Client: My target is a bacterial L-ectoine synthase, the enzyme that makes the protective solute ectoine.

Target sequence: MIVVDKNDLLGTARDAAGPGWSSLRLLVKSDGMGFSMTETKVMPGTVLDLEYKHHIEACYCLSGSGRIVETDTGVEHVITPGVLYAPNAHDAHQVIVEGDVPFHLICVFSPALQGDEVHGPDGSYASS

Starting minibinder, 64 residues: NRIRTRVTRSALMLGRLEWRIERLEARPGSAEAEAELAELRRRRAAVLARAKDDKDIITVEYDQ

In silico complex, binder last:
């Protein structure tokens, strides 16, 4: 049985961050679930260009709002609390934060992400 | 995997403020910690108010 309190993850290797985003690693590959799970925040003024070539993803919006743009088609999806989006074909896409609050998501990846890098809150890379 | 982040300077500052705020909120506060939290929340609001006008872009990308 795995039970995770996110407050125990703060400041640990599972508390990953980059410029304009943070990602708490709730479940990782070593947990043996066959998938990984994160709690992710993306800040206003951030655009992510993403392509996961070997993973599918599902992301559920807890708060804030975002716009997902499919890179190949230009199709846009508005994501608000209670809405899920899922790049189920390794879809290249953009995540664009709308409004003035963080875009707050629960994200699942299958197969699990490795995620060996640790980033500081200022967006710098840190090797450990 | 291919990941590129385009972030304004405001978004970078918001990330730092949000991180510190969350850490302070996660534990019982002293008077000093509560004062710091109030100041950080005020700074977050000020940065958010300017965010729409911020045009300084930082690009970070990496492959895995």
């Amino acid at each position: 049985m795995i039970v995770v309190d996110k407050n125990d993850l703060l400041g640990t290797a599972r508390d990953a961050a980059g410029p304009g985003w943070s990602s708490l690693r709730l479940l990782v590959k070593s947990d043996g679930m066959g998938f990984s799970m994160t709690e992710t925040k993306v800040m206003p003024g951030t655009v992510l260009d993403l392509e996961y070539k070997h993973h599918i993803e599902a992301c559920y919006c807890l708060s804030g709002s975002g716009r997902i743009v499919e890179t190949d088609t230009g199709v846009e999806h508005v994501i608000t609390p209670g809405v899920l989006y899922a790049p189920n074909a390794h879809d290249a896409h953009q995540v664009i934060v709308e409004g003035d609050v963080p875009f707050h998501l629960i994200c699942v990846f299958s197969p699990a992400l490795q995620g060996d890098e640790v980033h500081g809150p200022d967006g710098s890379y840190a090797s450990s | 995997n291919r990941i590129r982040t385009r972030v304004t300077r405001s978004a970078l500052m918001l990330g730092r403020l949000e991180w510190r705020i969350e850490r302070l909120e996660a534990r019982p506060g002293s008077a000093e910690a509560e004062a710091e939290l109030a100041e950080l929340r005020r700074r977050r609001a000020a940065v958010l108010a300017r965010a729409k006008d911020d045009k300084d872009i930082i690009t970070v990308e990496y492959d895995q």

Where does the binder sit?

Consultant: Its first strand pairs with the target's backbone from Gly45 to Glu51. Its first helix lies against the target's Lys41, Met43 and nearby loops, and its second strand reaches the target's Pro19 and Tyr125. All structures and outcomes here are computed, and would need confirming by experiment.

Client: In the first round, is the effect of R6I on affinity positive, negative, or null?

Consultant: Null, as predicted. Binder Arg6, in the first strand, rests on target Val47 and forms a salt bridge with Asp49. Isoleucine loses both contacts, and binder Tyr62 leaves target Tyr125. The backbone hydrogen bond to Val47 survives and may matter more.

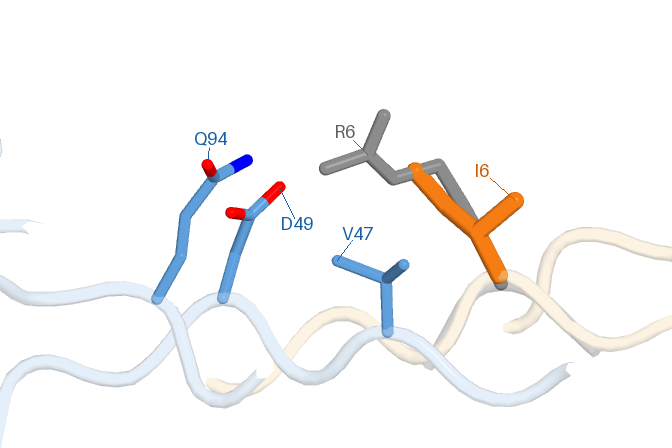
R6I beside target Val47, Asp49 and Gln94, with the old side chain gray, the new one orange and target residues blue. These views use one predicted model apiece and draw its polar contacts as dashes; the text counts only contacts that most of the models share.

Client: What is your verdict on E61R: a help, a hindrance, or neither?

Consultant: Neither, in the model. The charge reverses, but neither side chain makes lasting contact with the target from this second-strand position.

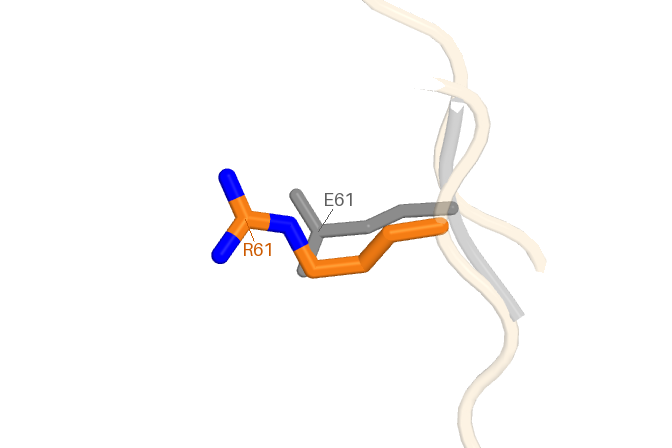
E61R, with no target residue near enough to draw.

Client: If I drop Y62M from the panel, do I miss a better binder?

Consultant: No, predicted binding is about the same. Binder Tyr62, in the second strand, lies against target Tyr125, while methionine only grazes target His119. That aromatic contact seems dispensable here.

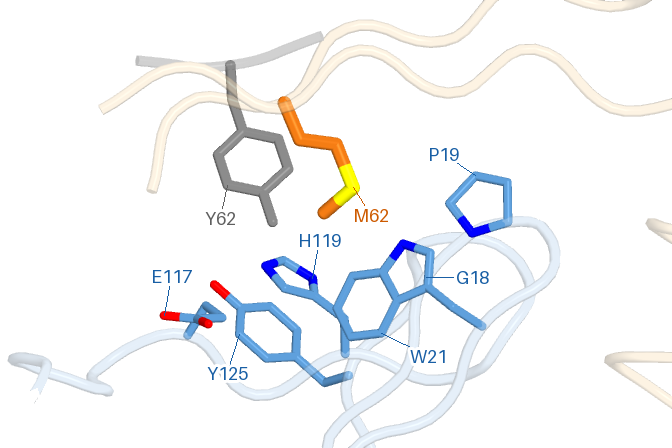
Y62M with target Trp21, His119 and Tyr125.

Client: Is R6M harmful or helpful?

Consultant: Neither, by prediction, so the starting design remains the current lead. Methionine keeps the backbone bond and packing with target Val47, and again the salt bridge to Asp49 goes without evident cost.

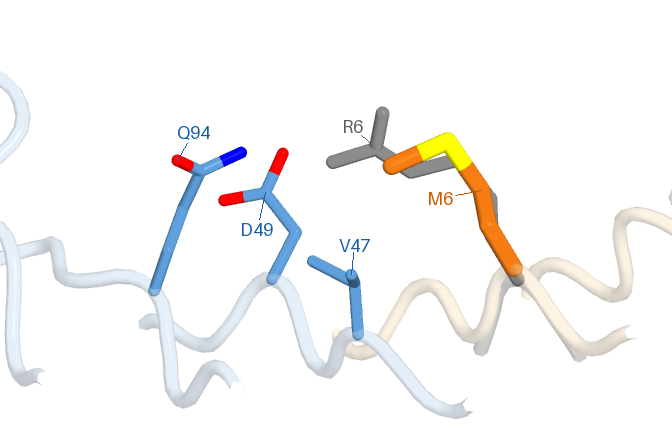
R6M with target Val47, Asp49 and Gln94.

Client: Would T5V make the binder better?

Consultant: Probably, yes; predicted binding improves, and the mutation joins the current lead. Binder Thr5, in the first strand, touches target Pro19 and Leu48. Valine keeps both and adds Trp21. Replacing a hydroxyl with a methyl likely suits this nonpolar patch while preserving the branched shape that strands favor. Binder Tyr62 also shifts from target Tyr125 to Val118.

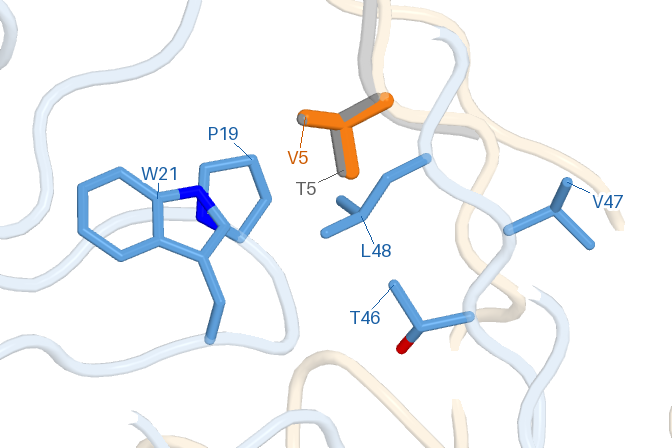
T5V with target Pro19, Trp21 and Leu48.

Client: In what direction, if any, would V60I move binding?

Consultant: It is expected to stay put, so binder Val60 remains. Both side chains reach target Pro19 from the second strand, and the extra carbon finds no new partner.

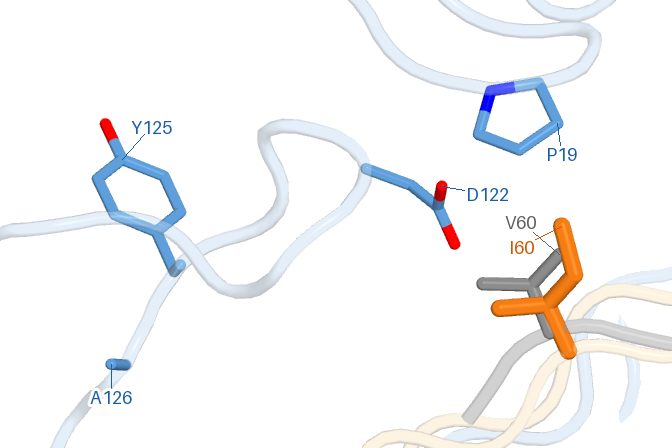
V60I with target Pro19, Asp122 and Tyr125.

Client: Is the effect of R6L positive, negative, or null?

Consultant: The computed effect is null. Leucine keeps the backbone bond to target Val47 but loses arginine's side-chain contacts, and binder Tyr62 leaves target Val118. Binder Arg2 picks up a salt bridge to target Asp49, which may compensate.

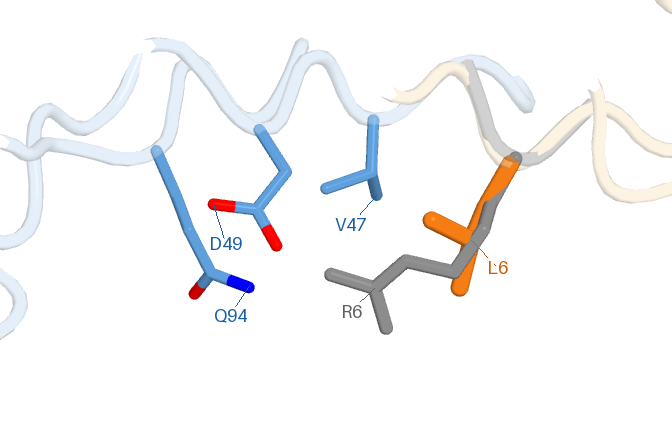
R6L with target Val47, Asp49 and Gln94.

Client: Your verdict on L12V: a help, a hindrance, or neither?

Consultant: A predicted help, and it carries forward. Leucine and valine both touch target Pro19 from the first helix, but binder Val7 now also meets target Thr46. The smaller side chain may let the neighboring strand settle closer.

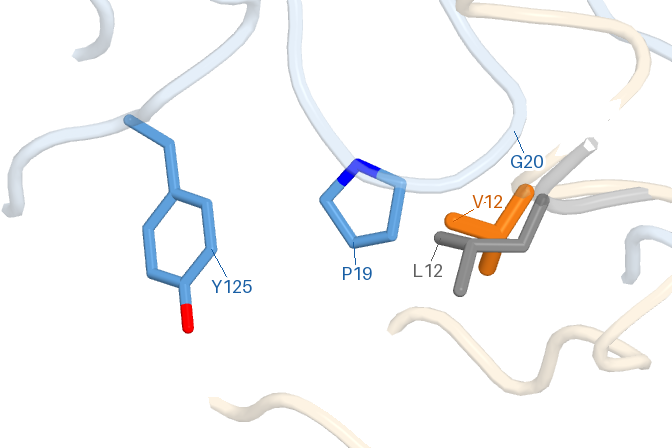
L12V with target Pro19, Gly20 and Tyr125.

Client: Would dropping V7E mean missing a better binder?

Consultant: No, drop it; predicted binding is far worse. Binder Val7, in the first strand, sits against target Pro19 and Thr46. With glutamate, the binder cannot be placed reliably, so there are no new contacts to compare. Forcing a charge into a snug, largely nonpolar spot is a plausible cause.

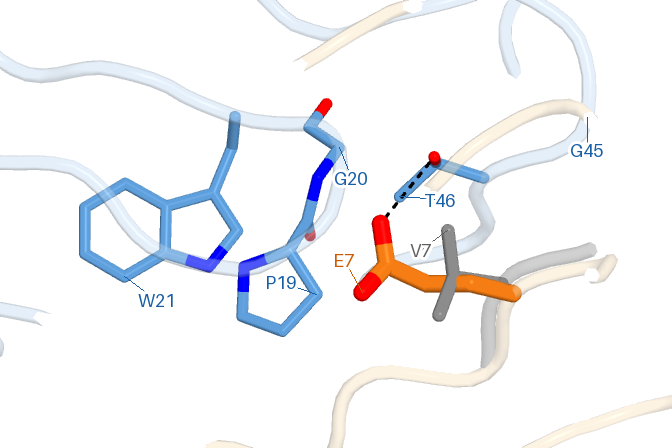
V7E with target Pro19, Trp21 and Thr46.

Client: Is E18Q harmful or helpful?

Consultant: Neither, going by the prediction. Binder Glu18, in the first helix, forms a salt bridge with target Lys41 and touches Met43 and Pro102. Neutral glutamine keeps only the packing. Binder Leu14 and Val60 also lose target Met43 and Pro19, respectively. The contacts don't explain why these losses cost so little.

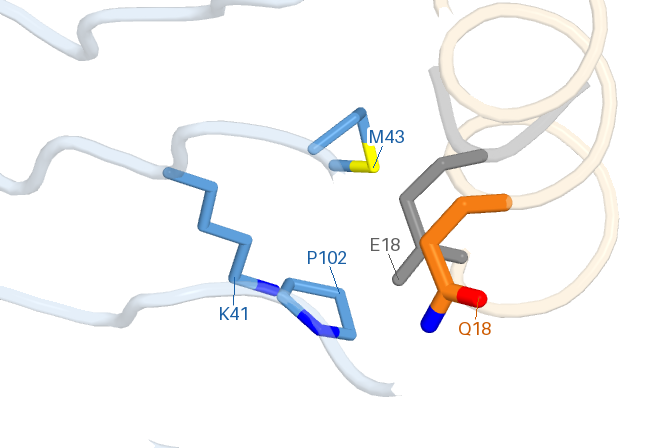
E18Q with target Lys41, Met43 and Pro102.

Client: Would R4K make the binder better?

Consultant: Probably not; modelled binding looks unchanged. Lysine loses arginine's packing against target Asp49 but keeps the positive charge and the backbone bond to that residue, which may be enough at this strand position.

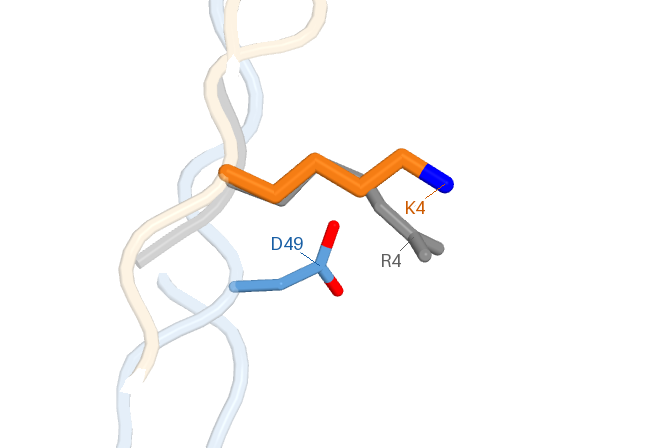
R4K with target Asp49.

Client: In what direction, if any, would T8Y move binding?

Consultant: Downward, by prediction, so binder Thr8 stays. At the end of the first strand, both residues touch target Gly45 and bond to its backbone. Elsewhere, binder Trp19 gains target Ala126, but binder Leu14 loses target Met43, and binder Glu18 loses its bridge to target Lys41. The bulky ring may disturb the helix, though E18Q tolerates those same losses, so the cause is uncertain.

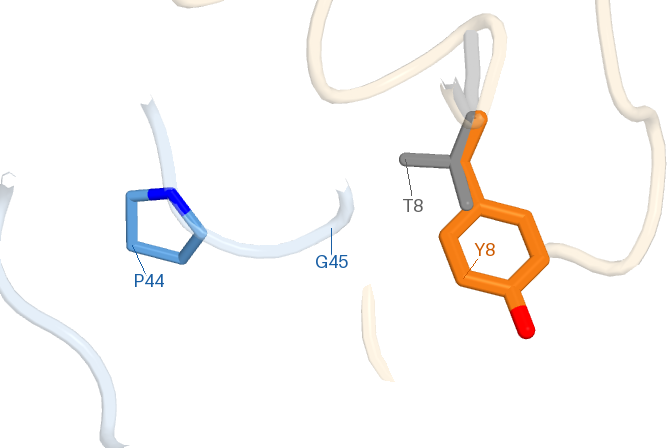
T8Y with target Pro44 and Gly45.

Client: Is the effect of I3M on affinity positive, negative, or null?

Consultant: Positive, as computed, and it enters the current lead. Binder Ile3, early in the first strand, touches target Leu50 and Tyr52. Methionine keeps Leu50 and trades Tyr52 for Trp21. Its longer, flexible chain probably reaches that ring more easily, and sulfur sits well against aromatics. Binder Glu22 also gains contact with target Leu10.

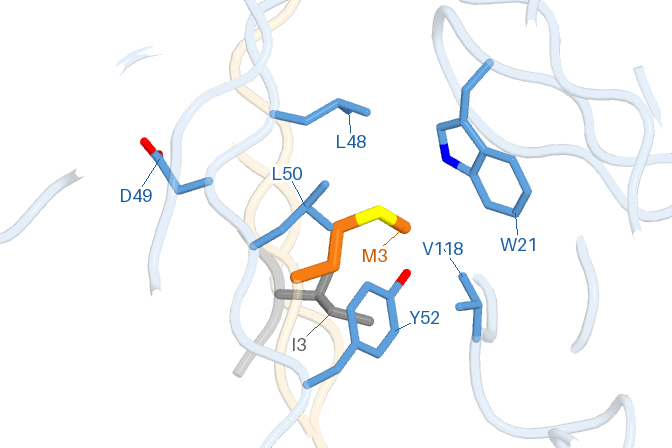
I3M with target Trp21, Leu50 and Tyr52.

Client: And your verdict on Y62L: a help, a hindrance, or neither?

Consultant: A predicted hindrance, so tyrosine stays. In the current lead, binder Tyr62 hydrogen-bonds to target Trp21 and lies against both it and His119. Leucine cannot make that bond and meets target Tyr125 instead. Target Pro19 gains binder Val5 but loses Val12, and binder Glu22 leaves target Leu10. Y62M is tolerated in a design where tyrosine sits elsewhere, so the ring's value seems to depend on its surroundings.

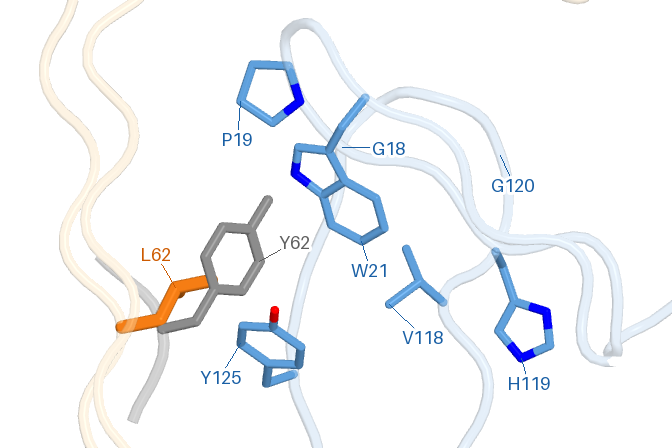
Y62L with target Trp21, His119 and Tyr125.

Client: Suppose I drop V7A. Do I miss a better binder?

Consultant: Yes, keep it; it is predicted to bind better and becomes the current lead. Alanine retains target Pro19 and gives up Thr46, so the contacts alone don't explain the gain. Together with V7E, it suggests a tight space that prefers a small nonpolar residue.

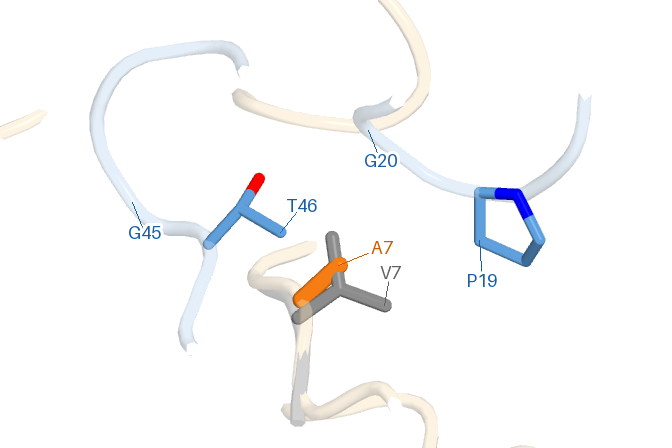
V7A with target Pro19, Gly45 and Thr46.

Client: Is I58V harmful or helpful?

Consultant: Apparently neither, in the model, so it is not adopted. Binder Ile58, in the second strand, has no stable target contact, whereas valine touches target Pro19. Binder Arg2 gains a salt bridge to target Glu51 while binder Met3 loses target Leu48, and these shifts may cancel.

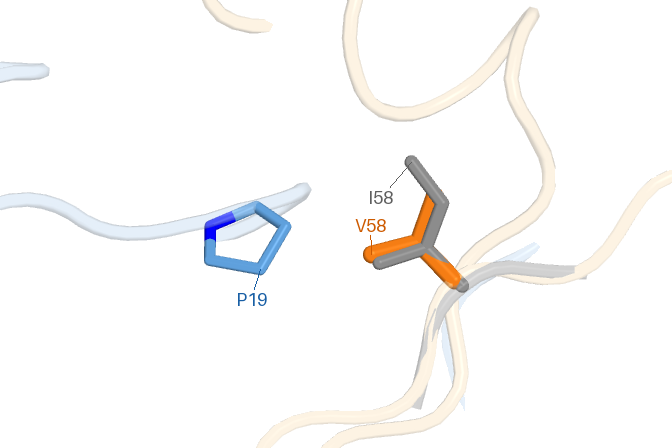
I58V with target Pro19.

Client: Which design comes out best overall?

Consultant: The one carrying I3M, T5V, V7A and L12V. It is predicted to bind far better than the start, with a confidently modelled interface.

Final sequence: NRMRVRATRSAVMLGRLEWRIERLEARPGSAEAEAELAELRRRRAAVLARAKDDKDIITVEYDQ

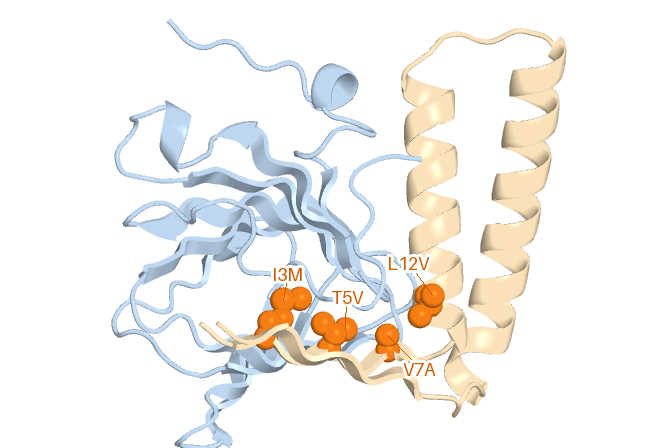
The final complex, with the target pale blue, the binder pale orange and side chains that differ from the start as orange spheres.

Client: So what does this target want from a binder?

Consultant: The predictions favor a strand whose positions 2, 4, 6 and 8 pair with the backbone of target Glu51, Asp49, Val47 and Gly45. Side chains seem to matter most in between: methionine at binder position 3 and valine at 5 against the nonpolar patch around target Trp21 and Leu48, and a small alanine at 7 against target Pro19.

Beyond that strand, they favor a compact valine at binder position 12 and a tyrosine at 62 that can hydrogen-bond to target Trp21. The substitutions tried at binder positions 4, 6, 18, 58, 60 and 61 make little predicted difference, even where a salt bridge is lost. They argue against tyrosine at 8, leucine at 62 once the tyrosine there engages the target's Trp21, and above all glutamate at 7.